Scientist: What is the target, and where does the binder sit on it?

Colleague: It is a penicillinase repressor from Lachnospiraceae, or possibly one domain of it. The binder is a nanobody, and its site spans a helical surface, the neighboring strands and a loop.

Scientist: The target sequence is: MKELHELTKSELEIMKILWQADHDLLLSEILPLIEQKFNKSWKRQTVSTFLSHLIEKGVATSYRKGRYFYYRAIVTEDSYKLNEINNTVNFWCNGSVKNLISALCDQEKLSISQTEKIERILDELDN

The starting nanobody is: QVQLQESGGGLVQAGGSLRLSCAASGTILKYFPMGWYRQAPGKQREWVAGIGLAGDTDYADFVKGRFTISRDNAKNTVFLQMNSLKPEDTAVYYCNRDGDEDDEDYGPWGKGTQVTVSS

The predicted pose of the binder on its target:
Amino acid sequence: MKELHELTKSELEIMKILWQADHDLLLSEILPLIEQKFNKSWKRQTVSTFLSHLIEKGVATSYRKGRYFYYRAIVTEDSYKLNEINNTVNFWCNGSVKNLISALCDQEKLSISQTEKIERILDELDN
Amino acid sequence: QVQLQESGGGLVQAGGSLRLSCAASGTILKYFPMGWYRQAPGKQREWVAGIGLAGDTDYADFVKGRFTISRDNAKNTVFLQMNSLKPEDTAVYYCNRDGDEDDEDYGPWGKGTQVTVSS
């Protein structure tokens, strides 16, 4: 299956700008927001290339209103996050949310007894 | 660097048609909104048509219904199909990037292609 939503770090940074905006953005508005949030001084050509890739990948679109082209996300940030979580669970955890939780609980912040309690709760929900 | 080469112009009688082409080197046109512009003698260059990254198009009122912008990304080329031509359409036609308010990021203009529409 072809993954149409695989984004590079730079592409994801642009998507973060689009998701956080309260209106559809001109390219001239994206440039300073990228610099403010991610400390990147990208040229218009660079951002336009990334926008073209995002549109091709089906996560953003453009339209004209008056003289200018506007850009917006066409997938929500929450749906993208869920897709990324599911991909991670499928690839590293063999599709098992229990395995994901167990891997996270191996960090020093949870005791063995807390981990066992969480796993018991998850097992009960599967039933 | 970036070079734009317009072609397809010529002399045509009113009511006729022409198809302009804009070939690019040094850049990949699919990554940019593109537009057609025209300039008659003694007048400022004016926007004619544009095509966006999602394939969305728009036109100046004076050409709506008569002109069609398109692109062929495989050939790195943008086209302007001009139908029902009028003497007022006589101008040198240019292609360039579109929808960008920062003129500093425009690439160099090509030589253009002359369109002459006789009565």
């Amino acid at each position: 299956m072809k993954e149409l939503h695989e984004l590079t770090k730079s592409e994801l940074e642009i998507m973060k700008i689009l998701w956080q905006a309260d209106h559809d953005l001109l390219l001239s508005e994206i440039l300073p927001l990228i610099e403010q949030k991610f400390n990147k001084s990208w040229k218009r050509q660079t951002v336009s290339t990334f926008l073209s890739h995002l549109i091709e990948k089906g996560v953003a679109t453009s339209y004209r209103k008056g003289r200018y082209f506007y850009y917006r996300a066409i997938v929500t940030e929450d749906s993208y996050k869920l897709n990324e979580i599911n991909n991670t669970v499928n690839f590293w955890c063999n599709g098992s949310v229990k395995n994901l939780i167990s891997a996270l609980c191996d960090q020093e912040k949870l005791s063995i007894s807390q981990t066992e309690k969480i796993e018991r709760i998850l097992d009960e929900l599967d039933n | 660097q970036v070079q734009l080469q317009e072609s397809g112009g010529g002399l045509v009688q009113a009511g006729g048609s022409l198809r302009l082409s804009c070939a690019a080197s040094g850049t990949i046109l699919k990554y940019f909104p593109m537009g057609w512009y025209r300039q008659a003698p003694g007048k400022q260059r004016e926007w004619v048509a544009g095509i966006g990254l999602a394939g969305d198009t728009d036109y100046a009122d004076f050409v709506k219904g008569r002109f069609t912008i398109s692109r062929d990304n495989a050939k790195n080329t943008v086209f302007l199909q001009m139908n029902s031509l009028k003497p007022e359409d006589t101008a040198v036609y240019y292609c360039n990037r579109d929808g960008d308010e920062d003129d500093e990021d425009y690439g160099p203009w090509g030589k253009g292609t002359q369109v002459t529409v006789s009565s």

Colleague: All the structures and outcomes we discuss are computed predictions, and none is a measurement. Numbering runs sequentially along each chain, with no antibody scheme.

Scientist: We begin with Y31G and D102E. Binder Tyr31, in CDR1, lies against target Thr49 and Ser52, while Asp102, in CDR3, packs and forms a salt bridge with target Arg44. Is the pair likely to make the binder stickier?

Colleague: No, likely less sticky, so the starting design remains the current lead. Gly31 keeps a backbone hydrogen bond to target Ser48 and Glu102 keeps the salt bridge, but both lose their packing. Binder Lys30 also loses its bond to target Ser52. Thinner contact with the helix may be the cost.

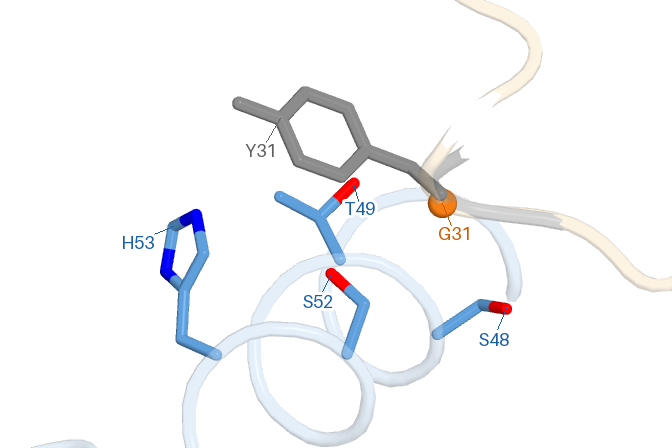
Y31G is shown with the old side chain gray, the new residue orange, and target Ser48, Thr49, Ser52 and His53 blue. In every panel, a dashed line is a polar contact in that particular model; the discussion ignores those that don't recur across predictions.

Scientist: Binder Pro33, in CDR1, rests on target Phe69. Is P33Y harmful or helpful?

Colleague: Very harmful, going by the prediction. No reliable binding arrangement emerges. Tyrosine may be too bulky here, or the loop may need proline's rigidity.

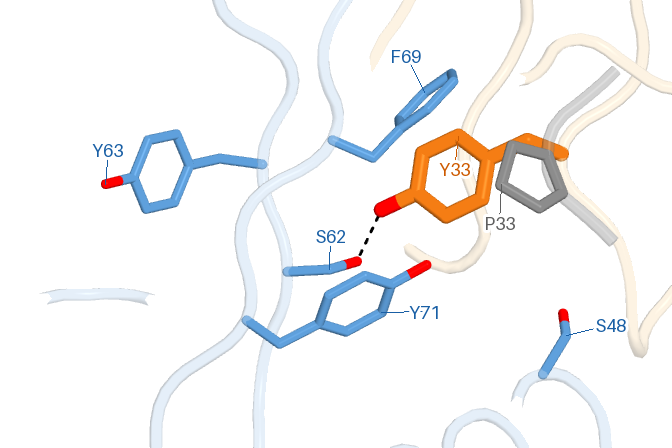
P33Y is shown with target Ser48, Ser62, Tyr63, Phe69 and Tyr71.

Scientist: Next come D56M and D105Q. Binder Asp56, in CDR2, hydrogen-bonds to target Ser62 and the Arg64 backbone, and touches Tyr63 and Phe69. Binder Asp105, in CDR3, forms a salt bridge with target Arg44. Is binding lost?

Colleague: Yes, predicted binding declines sharply, and the nanobody cannot be placed with confidence. Each substitution removes an interacting carboxylate, so either could be responsible.

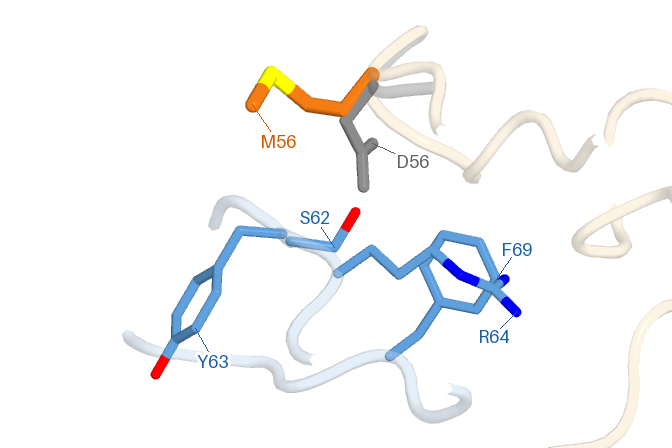
D56M is shown with target Ser62, Tyr63, Arg64 and Phe69.

Scientist: D56T alone replaces that same aspartate beside the target strand. What is the expected affinity change?

Colleague: A large decrease, with no dependable pose. Threonine can hydrogen-bond, but it is neutral and branches near the backbone, so it probably cannot reproduce the carboxylate's interactions.

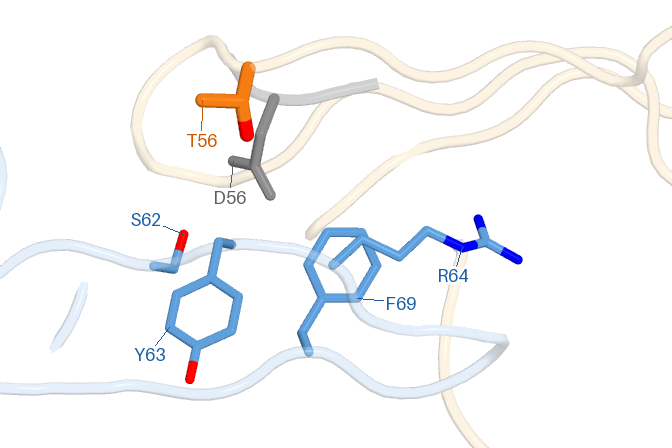
D56T appears beside target Ser62, Tyr63, Arg64 and Phe69.

Scientist: Binder Leu53, in CDR2, nestles among target Leu51, Ser52, Ile55 and Tyr71. True or false: relative to the current lead, L53A would favor binding.

Colleague: False; it is predicted to disfavor binding strongly, and the pose becomes uncertain. Alanine is presumably too short to cover this largely hydrophobic patch.

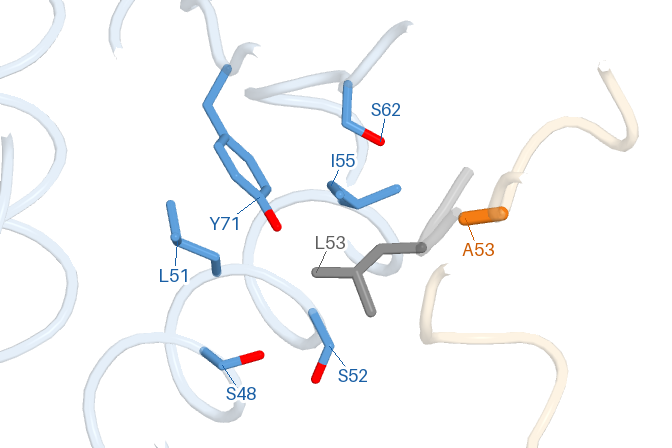
L53A is shown with target Ser48, Leu51, Ser52, Ile55, Ser62 and Tyr71.

Scientist: Now D56W and D98S. Binder Asp56 bonds to the target strand, and Asp98, in CDR3, forms a salt bridge with target Arg64 and touches Phe69. Would you expect these to loosen the binder's hold?

Colleague: Yes, the modelled hold loosens greatly. There are no trustworthy contacts to inspect, but crowding by tryptophan or the loss of either acid could explain it.

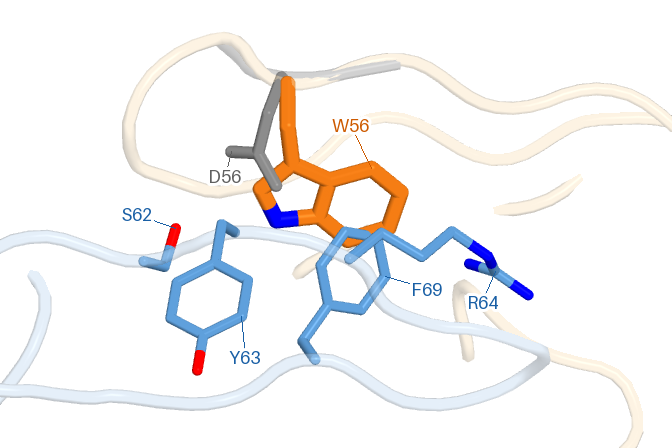
D56W is laid onto the earlier design's pose, beside target Ser62, Tyr63, Arg64 and Phe69.

Scientist: Binder Ile51, in CDR2, only grazes target Phe69, as Gly99, in CDR3, does target Arg67. Are I51L and G99K likely to make the binder stickier?

Colleague: No, likely about unchanged, so neither is kept. Both new residues stay peripheral. Binder Asp100 gains a hydrogen bond to target Ser28, while binder Asp102 and Asp56 lose contact with target Arg44 and Phe69, respectively. These shifts may roughly cancel.

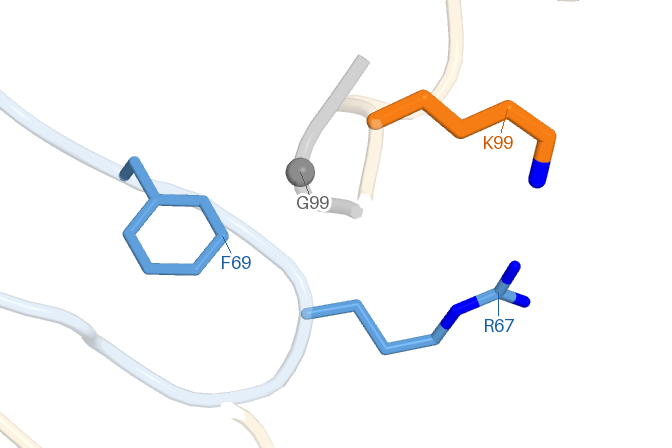
G99K is shown with target Arg67 and Phe69.

Scientist: Binder Asp58, in CDR2, leans on target Arg64. Is D58T harmful or helpful?

Colleague: Helpful, the prediction suggests, and this becomes the current lead. Thr58 keeps the packing and adds a hydrogen bond to target Arg64. The aspartate makes no salt bridge there despite its charge, so a well-placed hydroxyl may serve better.

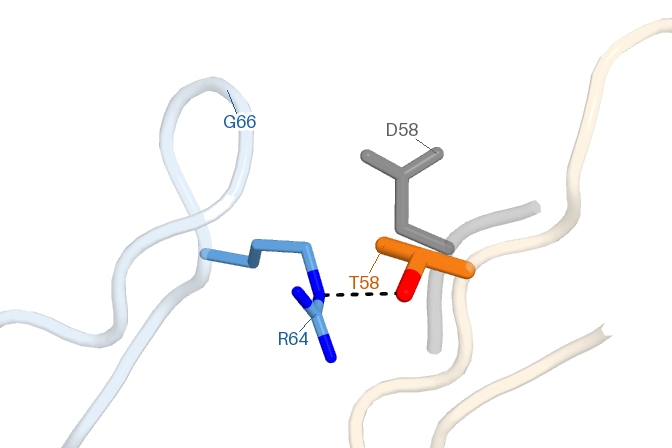
D58T is shown with target Arg64 and Gly66.

Scientist: The next round brings G50R and E101D. Binder Gly50, in CDR2, scarcely reaches target Arg64, and Glu101, in CDR3, lies against target Tyr68. Is binding lost?

Colleague: Yes, computed binding falls steeply, leaving no convincing pose. A large positive side chain near target Arg64 could crowd and repel it, though this round does not separate the substitutions.

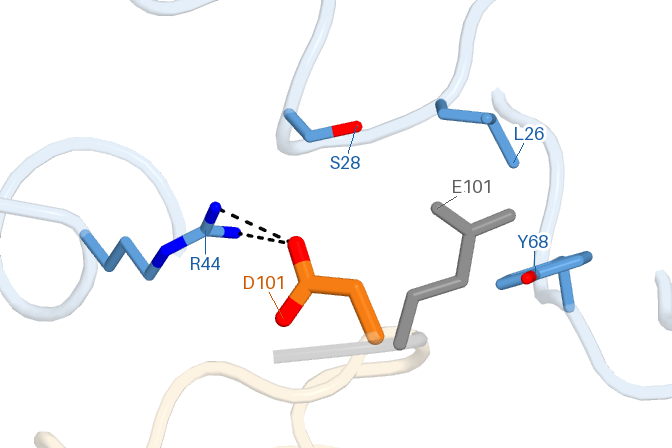
E101D is shown with target Leu26, Ser28, Arg44 and Tyr68.

Scientist: Consider A54P with D56N, both in CDR2. Binder Ala54 touches target Ser62 and bonds to it through its own backbone. Binder Asp56 now contacts target Tyr63 and the Arg64 backbone. What affinity change is expected?

Colleague: A large decrease, and the placement is unreliable. Proline restricts the backbone and removes its amide hydrogen, while asparagine removes a charge. Either might upset the fit against the strand.

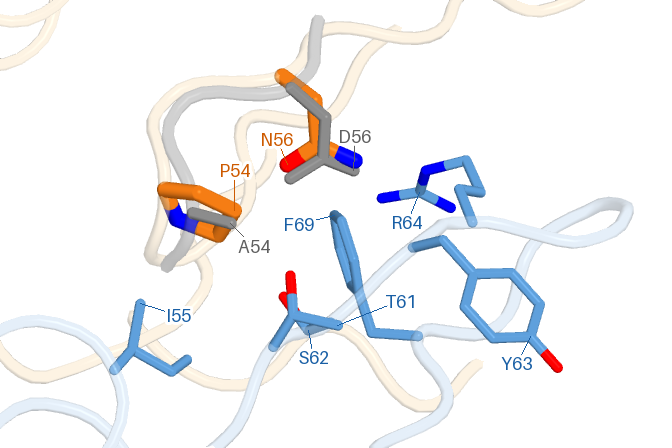
D56N and A54P are shown with target Ile55, Thr61, Ser62, Tyr63, Arg64 and Phe69.

Scientist: Y31E and L53N replace the binder's ring on target Thr49 and Ser52 and its leucine in the patch around target Ile55. True or false: together they would favor binding.

Colleague: False; they are expected to disfavor it heavily, with no credible pose. Polar replacements probably sacrifice hydrophobic packing. That fits the L53A result, although Y31E may contribute too.

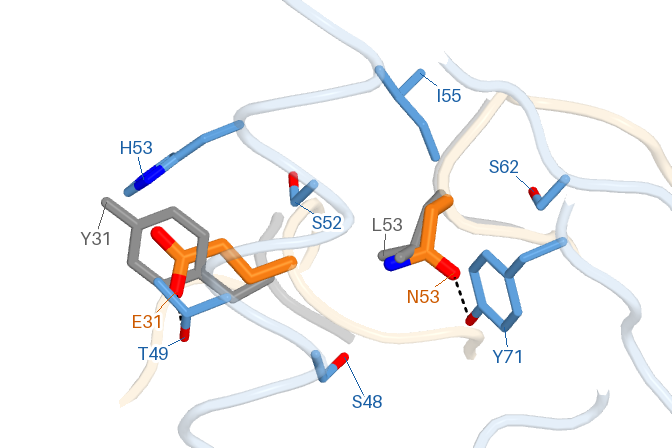
L53N and Y31E are shown with target Ser48, Thr49, Ser52, His53, Ile55, Ser62 and Tyr71.

Scientist: Now D56E and E101D, with binder Asp56 against target Tyr63 and Arg64, and binder Glu101 against target Tyr68. Would you expect the hold to loosen?

Colleague: No, it is predicted to tighten, and both join Thr58 in the current lead. Binder Glu56 hydrogen-bonds to target Ser62 and the Tyr63 backbone, and packs against both residues and Phe69. Binder Asp101 only brushes target Arg67 and Tyr68. Extra reach with the same charge at position 56 is a plausible reason, but it is not isolated.

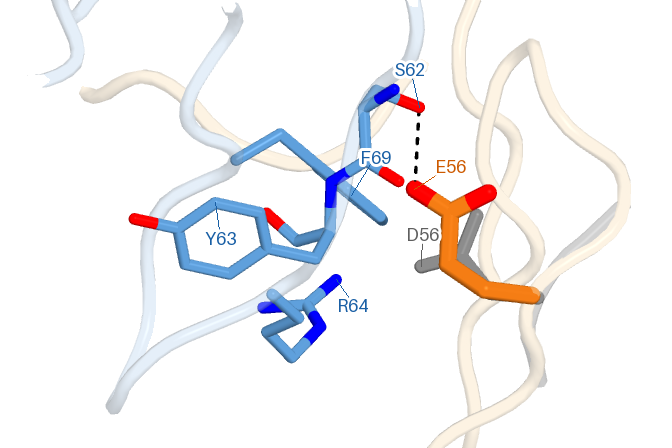
D56E is shown with target Ser62, Tyr63, Arg64 and Phe69.

Scientist: Binder Phe32, in CDR1, touches target Gln45 and Ser48, and binder Asp102 has its salt bridge to target Arg44. Are F32Y and D102W likely to make the binder stickier?

Colleague: Yes, likely stickier, and both are carried forward. Trp102 spreads over target Arg44, Gln45 and Ser48, while Tyr32 keeps the Gln45 contact. Binder Tyr31 gains packing with target His53, and binder Asp100 trades its salt bridge to target Arg44 for a backbone bond to Arg67. Broad aromatic packing may outweigh the lost polar contacts, though the gain belongs to the pair.

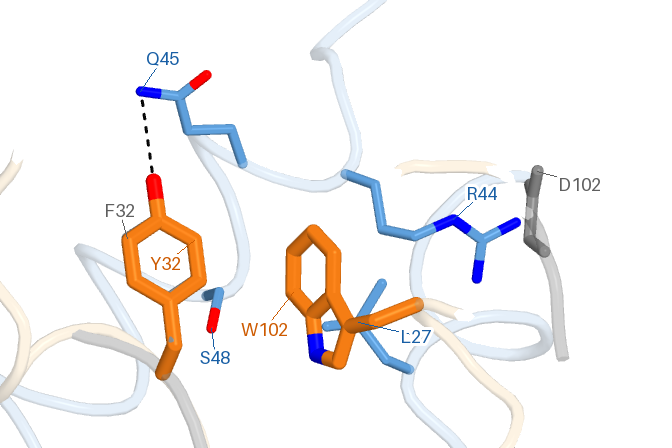
D102W and F32Y are shown with target Leu27, Arg44, Gln45 and Ser48, with the old binder laid onto the new pose.

Scientist: Binder Ala54 sits against target Ser62, with its backbone hydrogen bond in place. Is A54Y harmful or helpful?

Colleague: Severely harmful in the prediction, and no clear pose results. There is probably no room for a ring where the loop approaches the strand so closely.

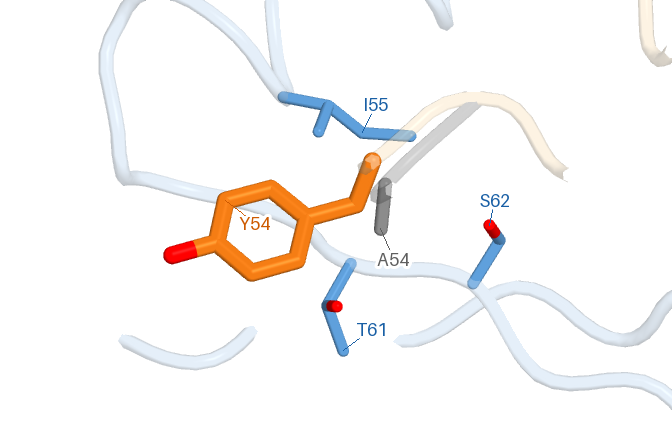
A54Y is laid onto the earlier design's pose, beside target Ile55, Thr61 and Ser62.

Scientist: Take L53Q with T58L. Binder Leu53 covers the hydrophobic patch, and Thr58 touches and hydrogen-bonds to target Arg64. Is binding lost?

Colleague: Yes, predicted binding declines. Gln53 hydrogen-bonds to target Ser48, Ser52 and Tyr71 but gives up packing with Leu51, Ser52 and Ile55. Leu58 touches target Arg64 without a hydrogen bond. The new bonds apparently fail to repay these losses, perhaps because polar groups must shed water to make them.

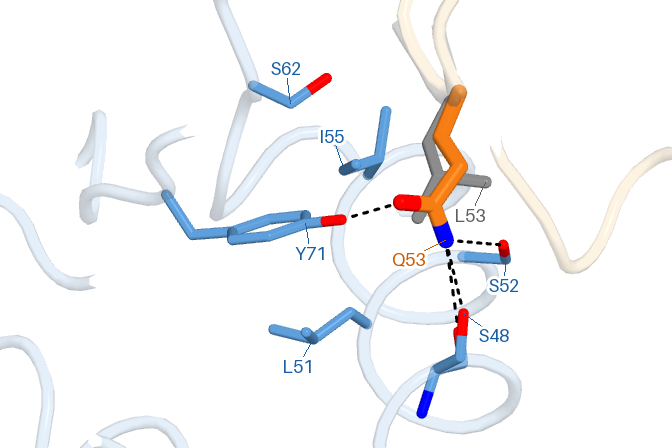
L53Q is shown with target Ser48, Leu51, Ser52, Ile55, Ser62 and Tyr71.

Scientist: Next are E56Q and G99S. Binder Glu56 bonds to target Ser62 and lies along Tyr63 and Phe69, while binder Gly99 hardly meets target Arg67 and Phe69. What is the expected affinity change?

Colleague: A large decrease. Gln56 still bonds to target Ser62 but leaves Phe69, and Ser99 gains a backbone bond to target Arg67. Binder Ala54 loses its bond to target Ser62, and binder Lys30 its salt bridge to the target's own Glu56. The missing charge may matter, but the contacts do not fully explain so large a drop.

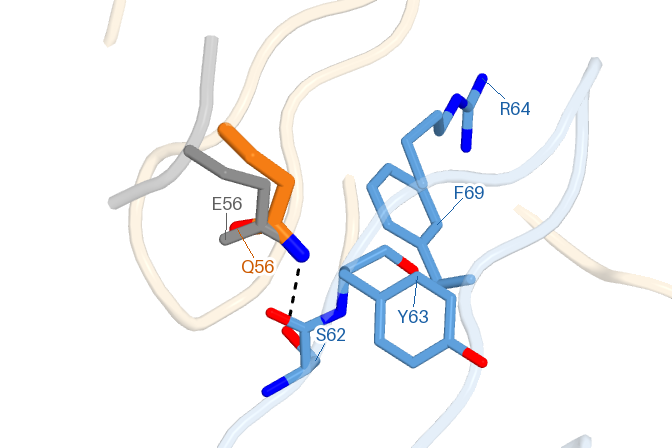
E56Q is shown with target Ser62, Tyr63, Arg64 and Phe69.

Scientist: T58D and D101E restore starting residues. Binder Thr58 bonds to target Arg64, and Asp101 now forms a salt bridge with target Arg44. True or false: relative to the current lead, they would favor binding.

Colleague: False; predicted binding is about the same, so the current lead stays. Asp58 keeps only the packing, and Glu101 meets target Arg44 through a backbone hydrogen bond. Threonine's earlier advantage may depend on context, or D101E may offset its loss.

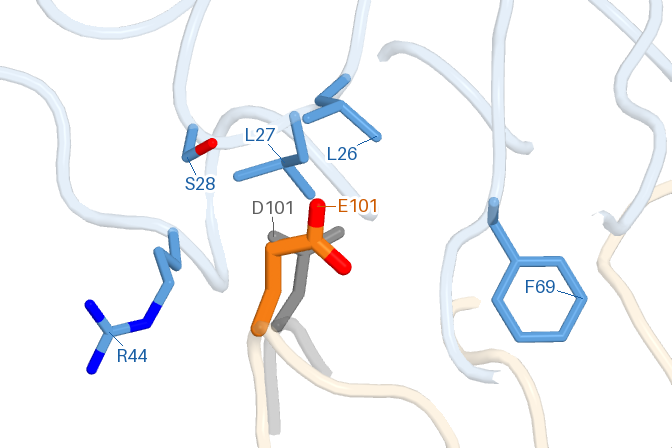
D101E is shown with target Leu26, Leu27, Ser28, Arg44 and Phe69.

Scientist: Which design comes out best overall?

Colleague: The one carrying F32Y, D56E, D58T, E101D and D102W. It has a confidently modelled interface and is predicted to bind far better than the start.

Its sequence is: QVQLQESGGGLVQAGGSLRLSCAASGTILKYYPMGWYRQAPGKQREWVAGIGLAGETTYADFVKGRFTISRDNAKNTVFLQMNSLKPEDTAVYYCNRDGDDWDEDYGPWGKGTQVTVSS

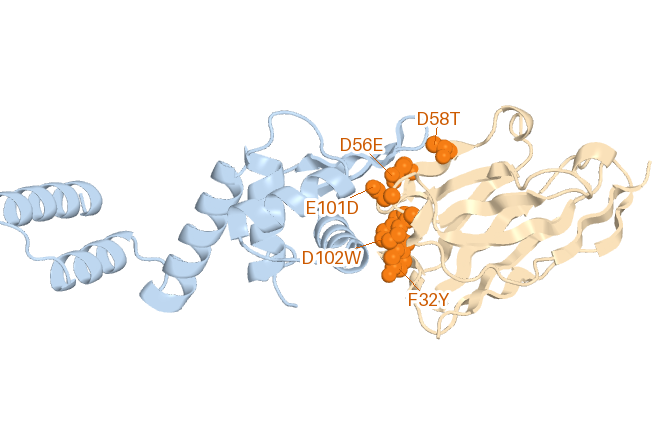
The whole final complex is shown with the target pale blue, the binder pale orange, and side chains that differ from the start as orange spheres.

Scientist: So what does this target want from a binder?

Colleague: The predictions favor a closely fitted CDR2, with hydrophobic Leu53 against target Leu51, Ile55 and Tyr71, small Ala54 beside target Ser62, and an acid at binder position 56, glutamate in the best design. Every variant lacking that acid fares far worse, although only threonine is tried alone. Facing target Arg64, the best design has Thr58's hydroxyl and Asp98's charge, though position 58 also accepts aspartate.

On the helical side, the favored design puts aromatics at binder positions 31, 32 and 102, while its Asp101 and Asp103 pair with target Arg44 and Arg67. The predictions argue against bulky rings at binder positions 33 and 54 and against shrinking Leu53. With less certainty, because the substitutions come in pairs, they also discourage a polar residue at 53, arginine at 50, and removing the ring at 31.